# A nanobody against a DjlA N-terminal domain protein

The target is a Hyphomicrobiales protein containing a co-chaperone DjlA N-terminal domain.

Target sequence: MSLSPQEALIYIMVVTSAADRKMDDSELKRIGSVVRQLPVFNDFSEDSLPLVAADCANMLDNDSDLQSVINDITADLPSHLNDTAYALAVEIAAADLQIRPEESRVLDLLRMKFGLDRLTSSAIEMAARARHRVV

Its site combines a loop, R21 to D24, with neighbouring helices. Alanines 18, 19, 53, 54 and 57, together with L60 and L66, provide nonpolar surface, accompanied by the polar N58, D61, N62, D63 and E102.

The binder is a nanobody with three recognition loops, CDR1 to CDR3. Both chains are numbered sequentially, without an antibody numbering scheme.

Starting nanobody: QLQLQESGPGLVKPSETLSLTCTVSGGSVSTLSHAWGWIRQPPGKGLEWIGHILVTGATKYNPSLENRVTISVDTSKNQFSLKLSSVTAADTAVYYCARIFLLSKEIPHRGQGTLVTVSS

The two are predicted to dock like this:
Amino acid sequence: MSLSPQEALIYIMVVTSAADRKMDDSELKRIGSVVRQLPVFNDFSEDSLPLVAADCANMLDNDSDLQSVINDITADLPSHLNDTAYALAVEIAAADLQIRPEESRVLDLLRMKFGLDRLTSSAIEMAARARHRVV
Amino acid sequence: QLQLQESGPGLVKPSETLSLTCTVSGGSVSTLSHAWGWIRQPPGKGLEWIGHILVTGATKYNPSLENRVTISVDTSKNQFSLKLSSVTAADTAVYYCARIFLLSKEIPHRGQGTLVTVSS
């Protein structure tokens, strides 16, 4: 399977969202907000997001384990986007105030696949937590 | 709390179509993290996967049944359904609707089951 960098980043967000057992219209709207805001998606049509997310769900239905899924998604991701991909996964995982075990496993696999050092991954996690605080 | 409830006739005549509906409450069928499926248990036998559907309409069916099976989803009613055509006595079973977690393929929720008897 060959994914564009933008598709791979979207797949990572969809897989992370699926791992918390919530992938409904509100989660797609949340992913859509990220796609609209970040420069890595500047030439990506948000109208394509439901189709890309549906293709991701079909891949999950066809694959047998999460590690294989993560390996396939990230196979052609340029390395300078590794920290971006992790940041997007953390953003999705942090949105519901609790990280479920399956979400934690997705984050663990991404850290290991990307070789992110502890300082980088912790900084990303801390920033996401700070951003999702409630009053 | 998510609940799945089967409904439909408990008796179906041979050669006719078995038709069941699963009503989902406490959650939405409009999710990409799960598939919506049907399994059955014939008397004295193990569980047999019939098939499942994603909310996108994409389906997968047991190859031994695929010529006779249609699974559909109705998001406006929060339901999904099974139609199994040309039934015989071999299709007598307890039928369960189920929610299948795509990431692990586990079935975290299953209905109580409904017995369907194929008999003249």

All structures and binding outcomes described here are computed predictions, not measurements. Each mutant is made from and compared with the template, the best design up to that point.

1. The first mutant changes S to R at position 33 and E to Y at position 106. In CDR1, S33 rests against target A18 and R21; in CDR3, E106 forms a salt bridge with the same arginine. The result is a large predicted loss, with no reliable bound structure. An arginine at 33 may crowd and repel target R21 just as the salt bridge is removed, but the two effects cannot be separated.

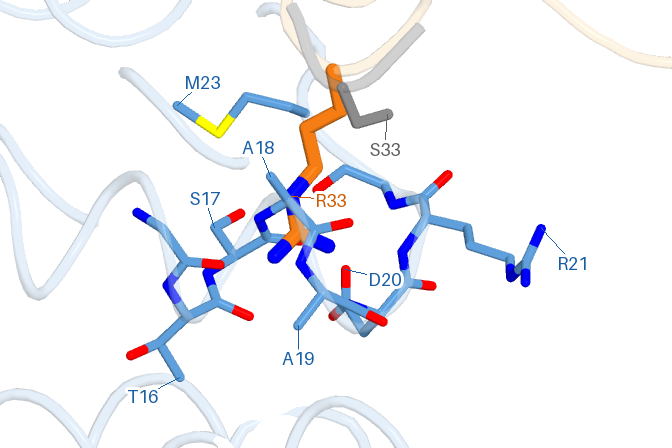
S to R at position 33, overlaid on the template's pose near target A18 and R21, with the old side chain gray, the new one orange and target residues blue. Each close-up shows one of several predicted models, with close polar atoms joined by dashes; the text follows the consensus of the predictions, so the two can differ.

2. L to D at position 54 accompanies L to V at position 103. L54, in CDR2, lies against target A57 and N58, while L103 meets target A19 and L60. The pair is predicted to be strongly deleterious, and the nanobody cannot be placed with confidence. One plausible cause is the replacement of nonpolar packing by a carboxylate near target D61.

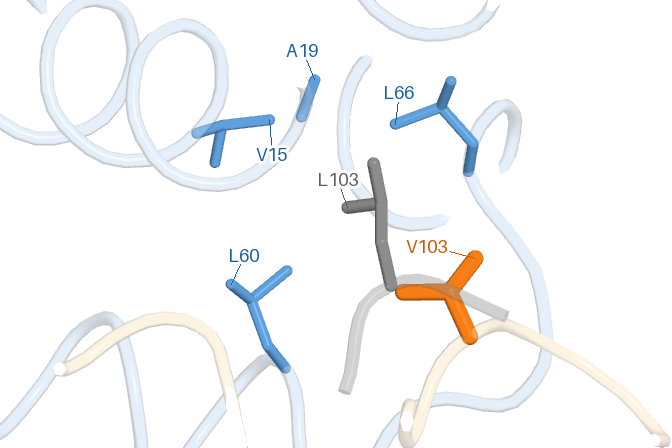
L to V at position 103, overlaid on the template's pose beside target V15, A19, L60 and L66.

3. The mutation is L to D at position 32. This leucine makes a backbone-to-backbone hydrogen bond with target M23 and nestles among M23, A53 and A57. A large predicted loss follows, leaving the binding geometry uncertain. Aspartate could still supply the backbone bond, so the likelier problem is the cost of taking a charge out of water and into a nonpolar patch.

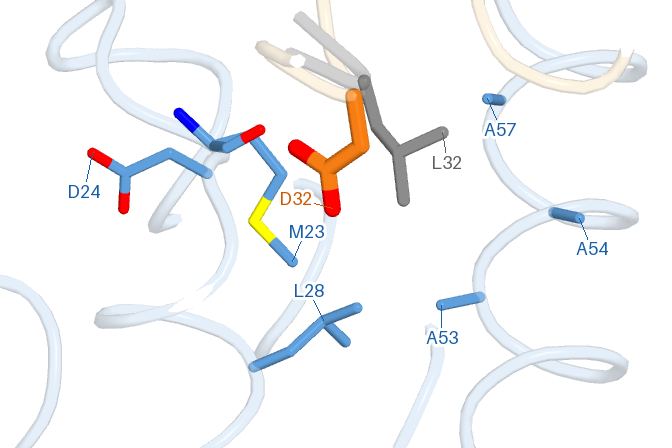
L to D at position 32, superimposed on the template's pose with target M23, A53 and A57.

4. L to H at position 32 is combined with L to Y at position 102. The first leucine covers the target's M23, A53 and A57, and the second leans on its D61. This mutant is predicted to be highly deleterious and yields no dependable complex. Histidine may be too polar for the patch, although tyrosine's bulk could also contribute.

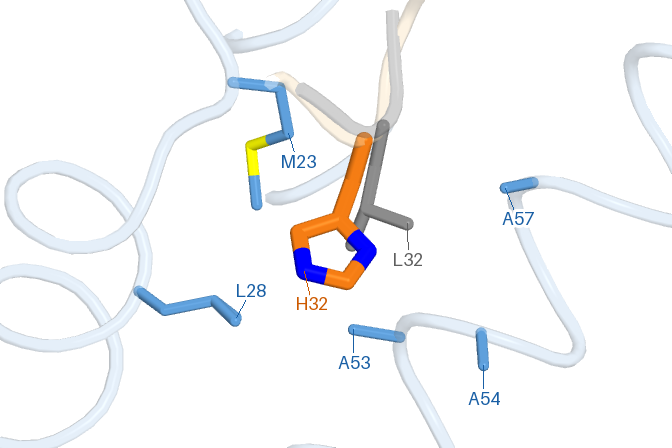
L to H at position 32, superimposed on the template's pose with target M23, L28, A53 and A57.

5. The mutations are H to Y at position 34 and S to T at position 104. H34 touches target R21, whereas S104 has no steady partner. Together they give a predicted gain and enter the template. Y34 keeps the contact with R21 and adds a hydrogen bond to its backbone; T104 only grazes that residue. Tyrosine's longer reach is a reasonable explanation, though this pair does not isolate it.

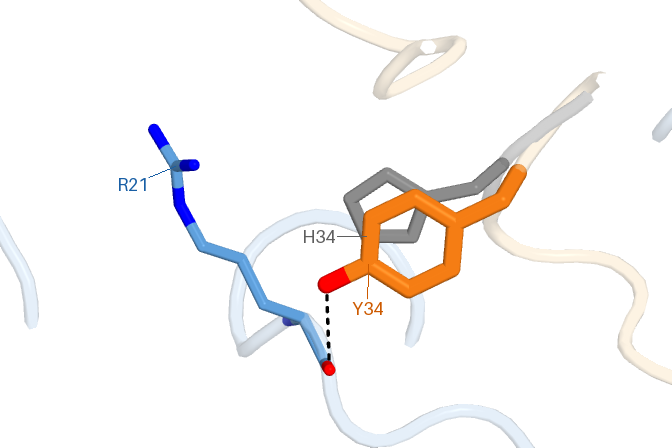
H to Y at position 34, beside target R21.

6. CDR3 receives F to G at position 101 and K to G at position 105. F101 lies across target A19, R21 and E102, while K105 touches target D61 and hydrogen-bonds to the backbone of L60 and D63. The predicted loss is large, and no convincing bound arrangement emerges. Removing both side chains probably sacrifices packing and hydrogen bonds while making the loop more flexible.

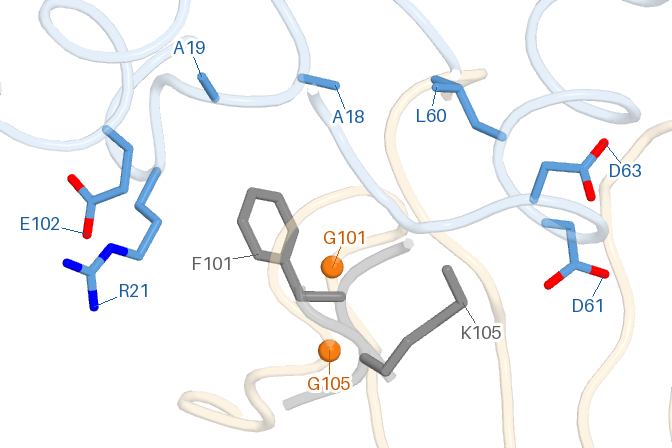
F to G at position 101 and K to G at position 105, with target A19, R21, L60, D61, D63 and E102.

7. T to S at position 31 comes with L to F at position 32. T31 hydrogen-bonds to the backbone of target M23; in this template, L32 only brushes target L28, A53 and A57. The combination is predicted to be neutral, and the template stands. S31 loses the bond and just reaches target D25, while F32 settles against target V14 and L28. Added nonpolar contact may offset the missing bond.

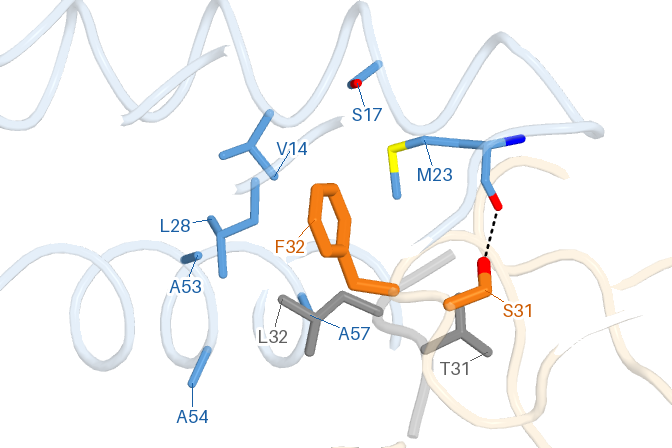
T to S at position 31 and L to F at position 32, with target V14, M23, L28, A53 and A57.

8. L to K at position 54 replaces a side chain that now rests on target N58 and D61. The mutation is predicted to be strongly deleterious, with no trustworthy placement of the binder. Although lysine could in principle pair with D61, this position appears to need nonpolar packing more than a complementary charge.

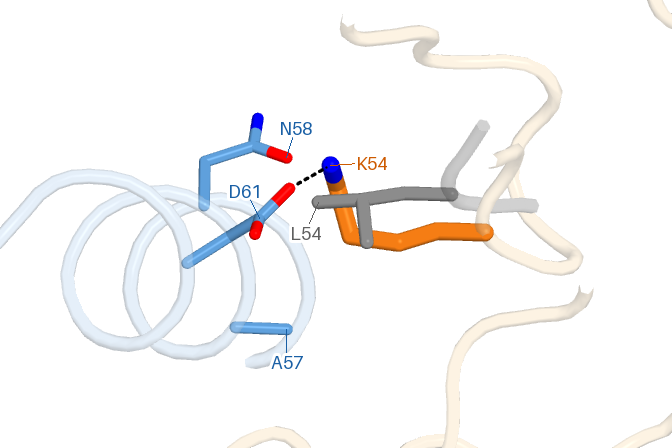
L to K at position 54, facing target A57, N58 and D61.

9. L to V at position 54 alters the same contact with target N58 and D61. The outcome is a predicted loss. V54 retains only D61, and binder H52 no longer packs against that aspartate. Valine preserves the nonpolar character but seems too short to cover the helix as leucine does.

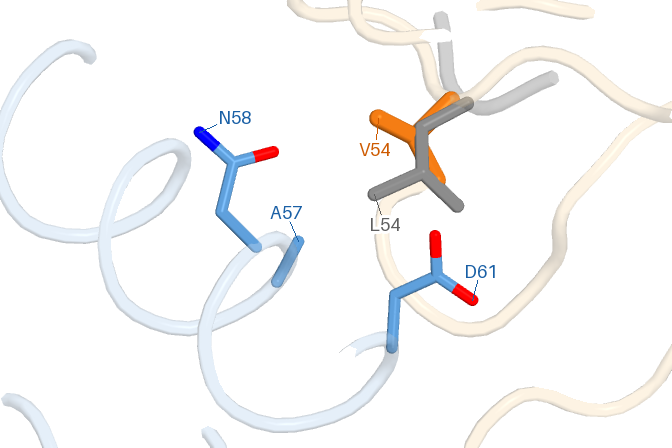
L to V at position 54, facing target A57, N58 and D61.

10. This mutant carries T to Y at position 31 and Y to E at position 34. Both old residues hydrogen-bond to the target backbone, T31 at M23 and Y34 at R21, against which it also packs. The pair is predicted to be beneficial and is carried forward. Y31 lies along target M23 to D25, bonding to the backbone of M23 and D24, while E34 has no persistent contact. Binder L102 gains target A57, but F101 and K105 lose their packing against target A19 and D61, respectively. Broader contact at 31 may outweigh what is surrendered elsewhere.

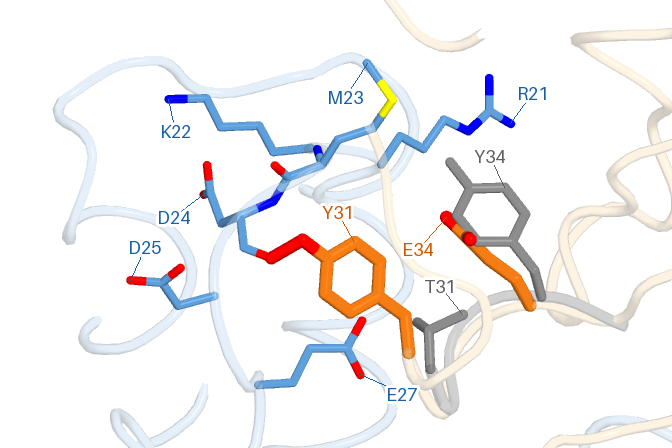
T to Y at position 31 and Y to E at position 34, along target R21 to D25.

11. Y to D at position 31 is paired with L to V at position 103. Y31 spans target M23 to D25, and L103 contacts target A19. A predicted gain makes this mutant the template. D31 touches target K22 and M23 and keeps the M23 backbone bond, despite the nearby negative charge of D24. V103 fits among target A18, A19, L60 and L66. Binder L32 recovers its backbone bond and packing with M23, and S33 meets target R21. Both loops may seat better with smaller residues. Valine's presence here also suggests that D54 was the main liability in mutant 2.

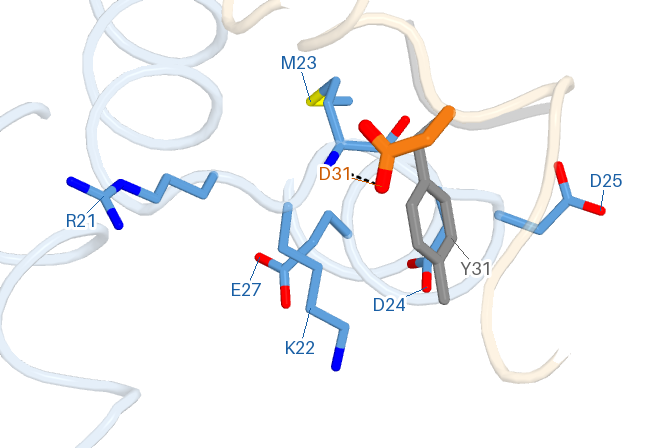
Y to D at position 31, near target K22, M23, D24 and D25.

12. L to I at position 54 joins L to R at position 102. Both leucines sit against target A57 and D61. The mutant shows a large predicted loss, and its position on the target is unresolved. Isoleucine branches near the backbone, as valine does, and may fit poorly; arginine may be too long and polar for this shared patch. Either could be responsible.

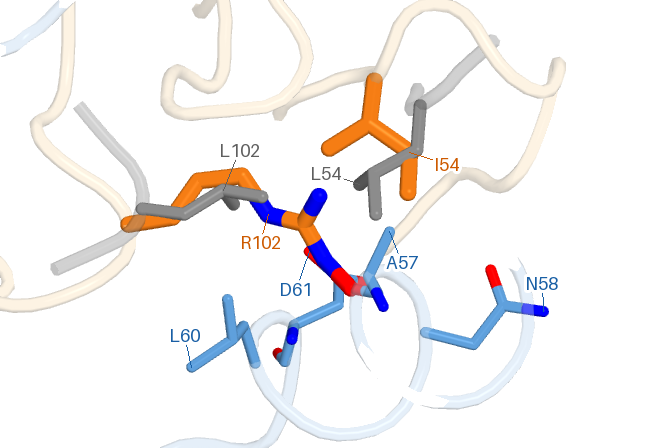
L to I at position 54 and L to R at position 102, with target A57, N58, L60 and D61.

13. E to Y at position 34 replaces a glutamate in marginal contact with target R21. The predicted gain is large, and tyrosine returns to the template. Y34 lies against R21 and hydrogen-bonds to its backbone. Binder S33 adds a bond to the backbone of target M23, and F101 gains target A19 and E102. Binder E106 is no longer close to the like-charged E102, although V103 loses target L60. This single mutation suggests that tyrosine helps seat the wider interface, and that mutant 10 advanced in spite of its glutamate.

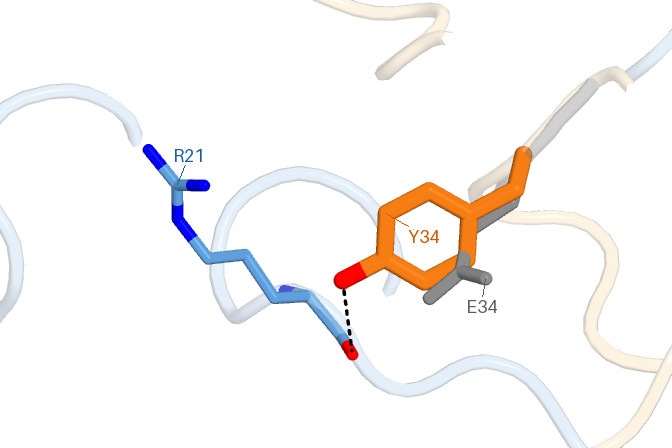
E to Y at position 34, beside target R21.

14. The mutations are S to L at position 33 and V to F at position 103. S33 contacts target A18 and R21 and bonds to the backbone of K22 and M23; V103 meets target A18, A19, L66 and E102. Together they are predicted to be strongly deleterious. L33 touches the same residues without the hydrogen bonds, and F103 additionally reaches target V106. Binder L32, L54 and L102 gain helix contacts, but D31 loses its hold on target K22 and M23. The extra bulk probably disturbs the fit of CDR1, which more packing does not repay.

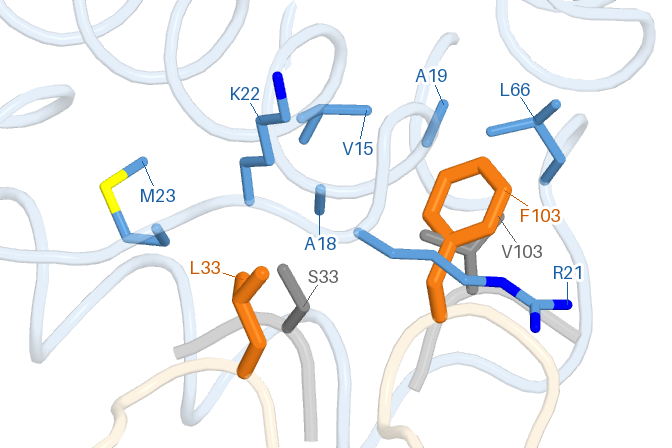
S to L at position 33 and V to F at position 103, with target A18, A19, R21 to M23 and L66.

15. D to T at position 31 replaces an aspartate that touches target K22 and M23, bonds to the M23 backbone and lies near the acidic D24. A large predicted loss results. T31 merely skims target M23 to D25. Binder L32 loses its backbone bond with M23, and S33 loses both its contact with target R21 and its bond to K22. Aspartate apparently helps align CDR1 in this template, a benefit that outweighs any repulsion from D24.

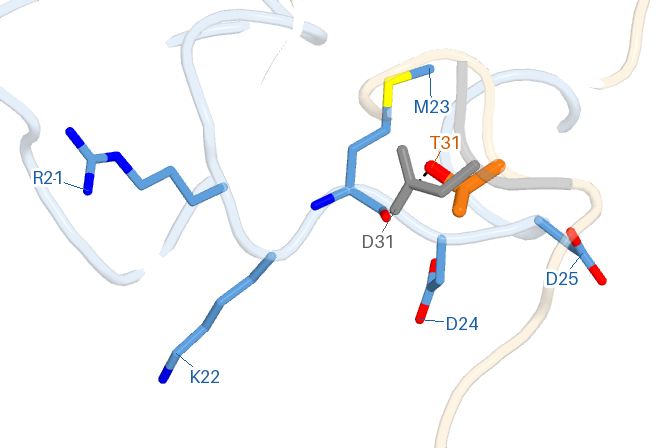
D to T at position 31, along target R21 to D25.

The best design is mutant 13, a large predicted gain over the start, with a confidently modelled interface. It differs by T to D at position 31, H to Y at position 34, L to V at position 103 and S to T at position 104.

Final nanobody: QLQLQESGPGLVKPSETLSLTCTVSGGSVSDLSYAWGWIRQPPGKGLEWIGHILVTGATKYNPSLENRVTISVDTSKNQFSLKLSSVTAADTAVYYCARIFLVTKEIPHRGQGTLVTVSS

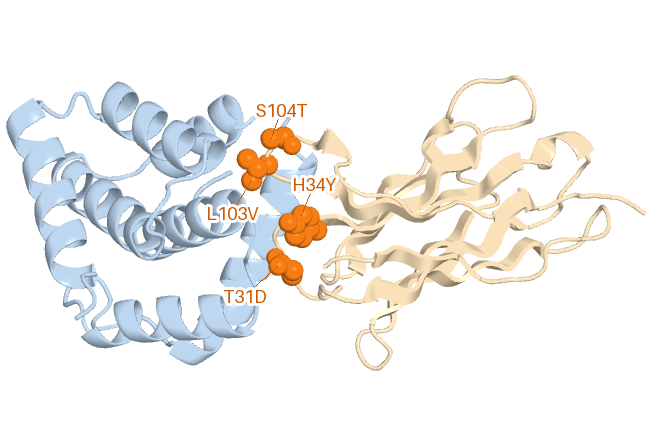
The final complex, with the target pale blue, the binder pale orange and side chains that differ from the start as orange spheres.

The predictions favor a CDR1 that hydrogen-bonds to the backbone of target R21 to M23. Aspartate at 31 and tyrosine at 34 have the most direct support, alongside a hydrophobic residue at 32 and a small hydrogen-bonding serine at 33.

Against the target helix around A57 and D61, they favor leucine at binder position 54 and, less certainly, at 102. Binder H52, T56, K60 and K105 supply the surrounding hydrogen bonds, though none is tested alone. An aromatic F101 and a compact V103 cover target A18 and A19.

The changes to avoid, by these predictions, are an acidic residue at 32 or 34, charge or shortening at 54, added bulk at 33 and 103 together, and removal of both side chains at 101 and 105. Close fit and backbone hydrogen bonds appear to be better guides at this site than charge pairing alone.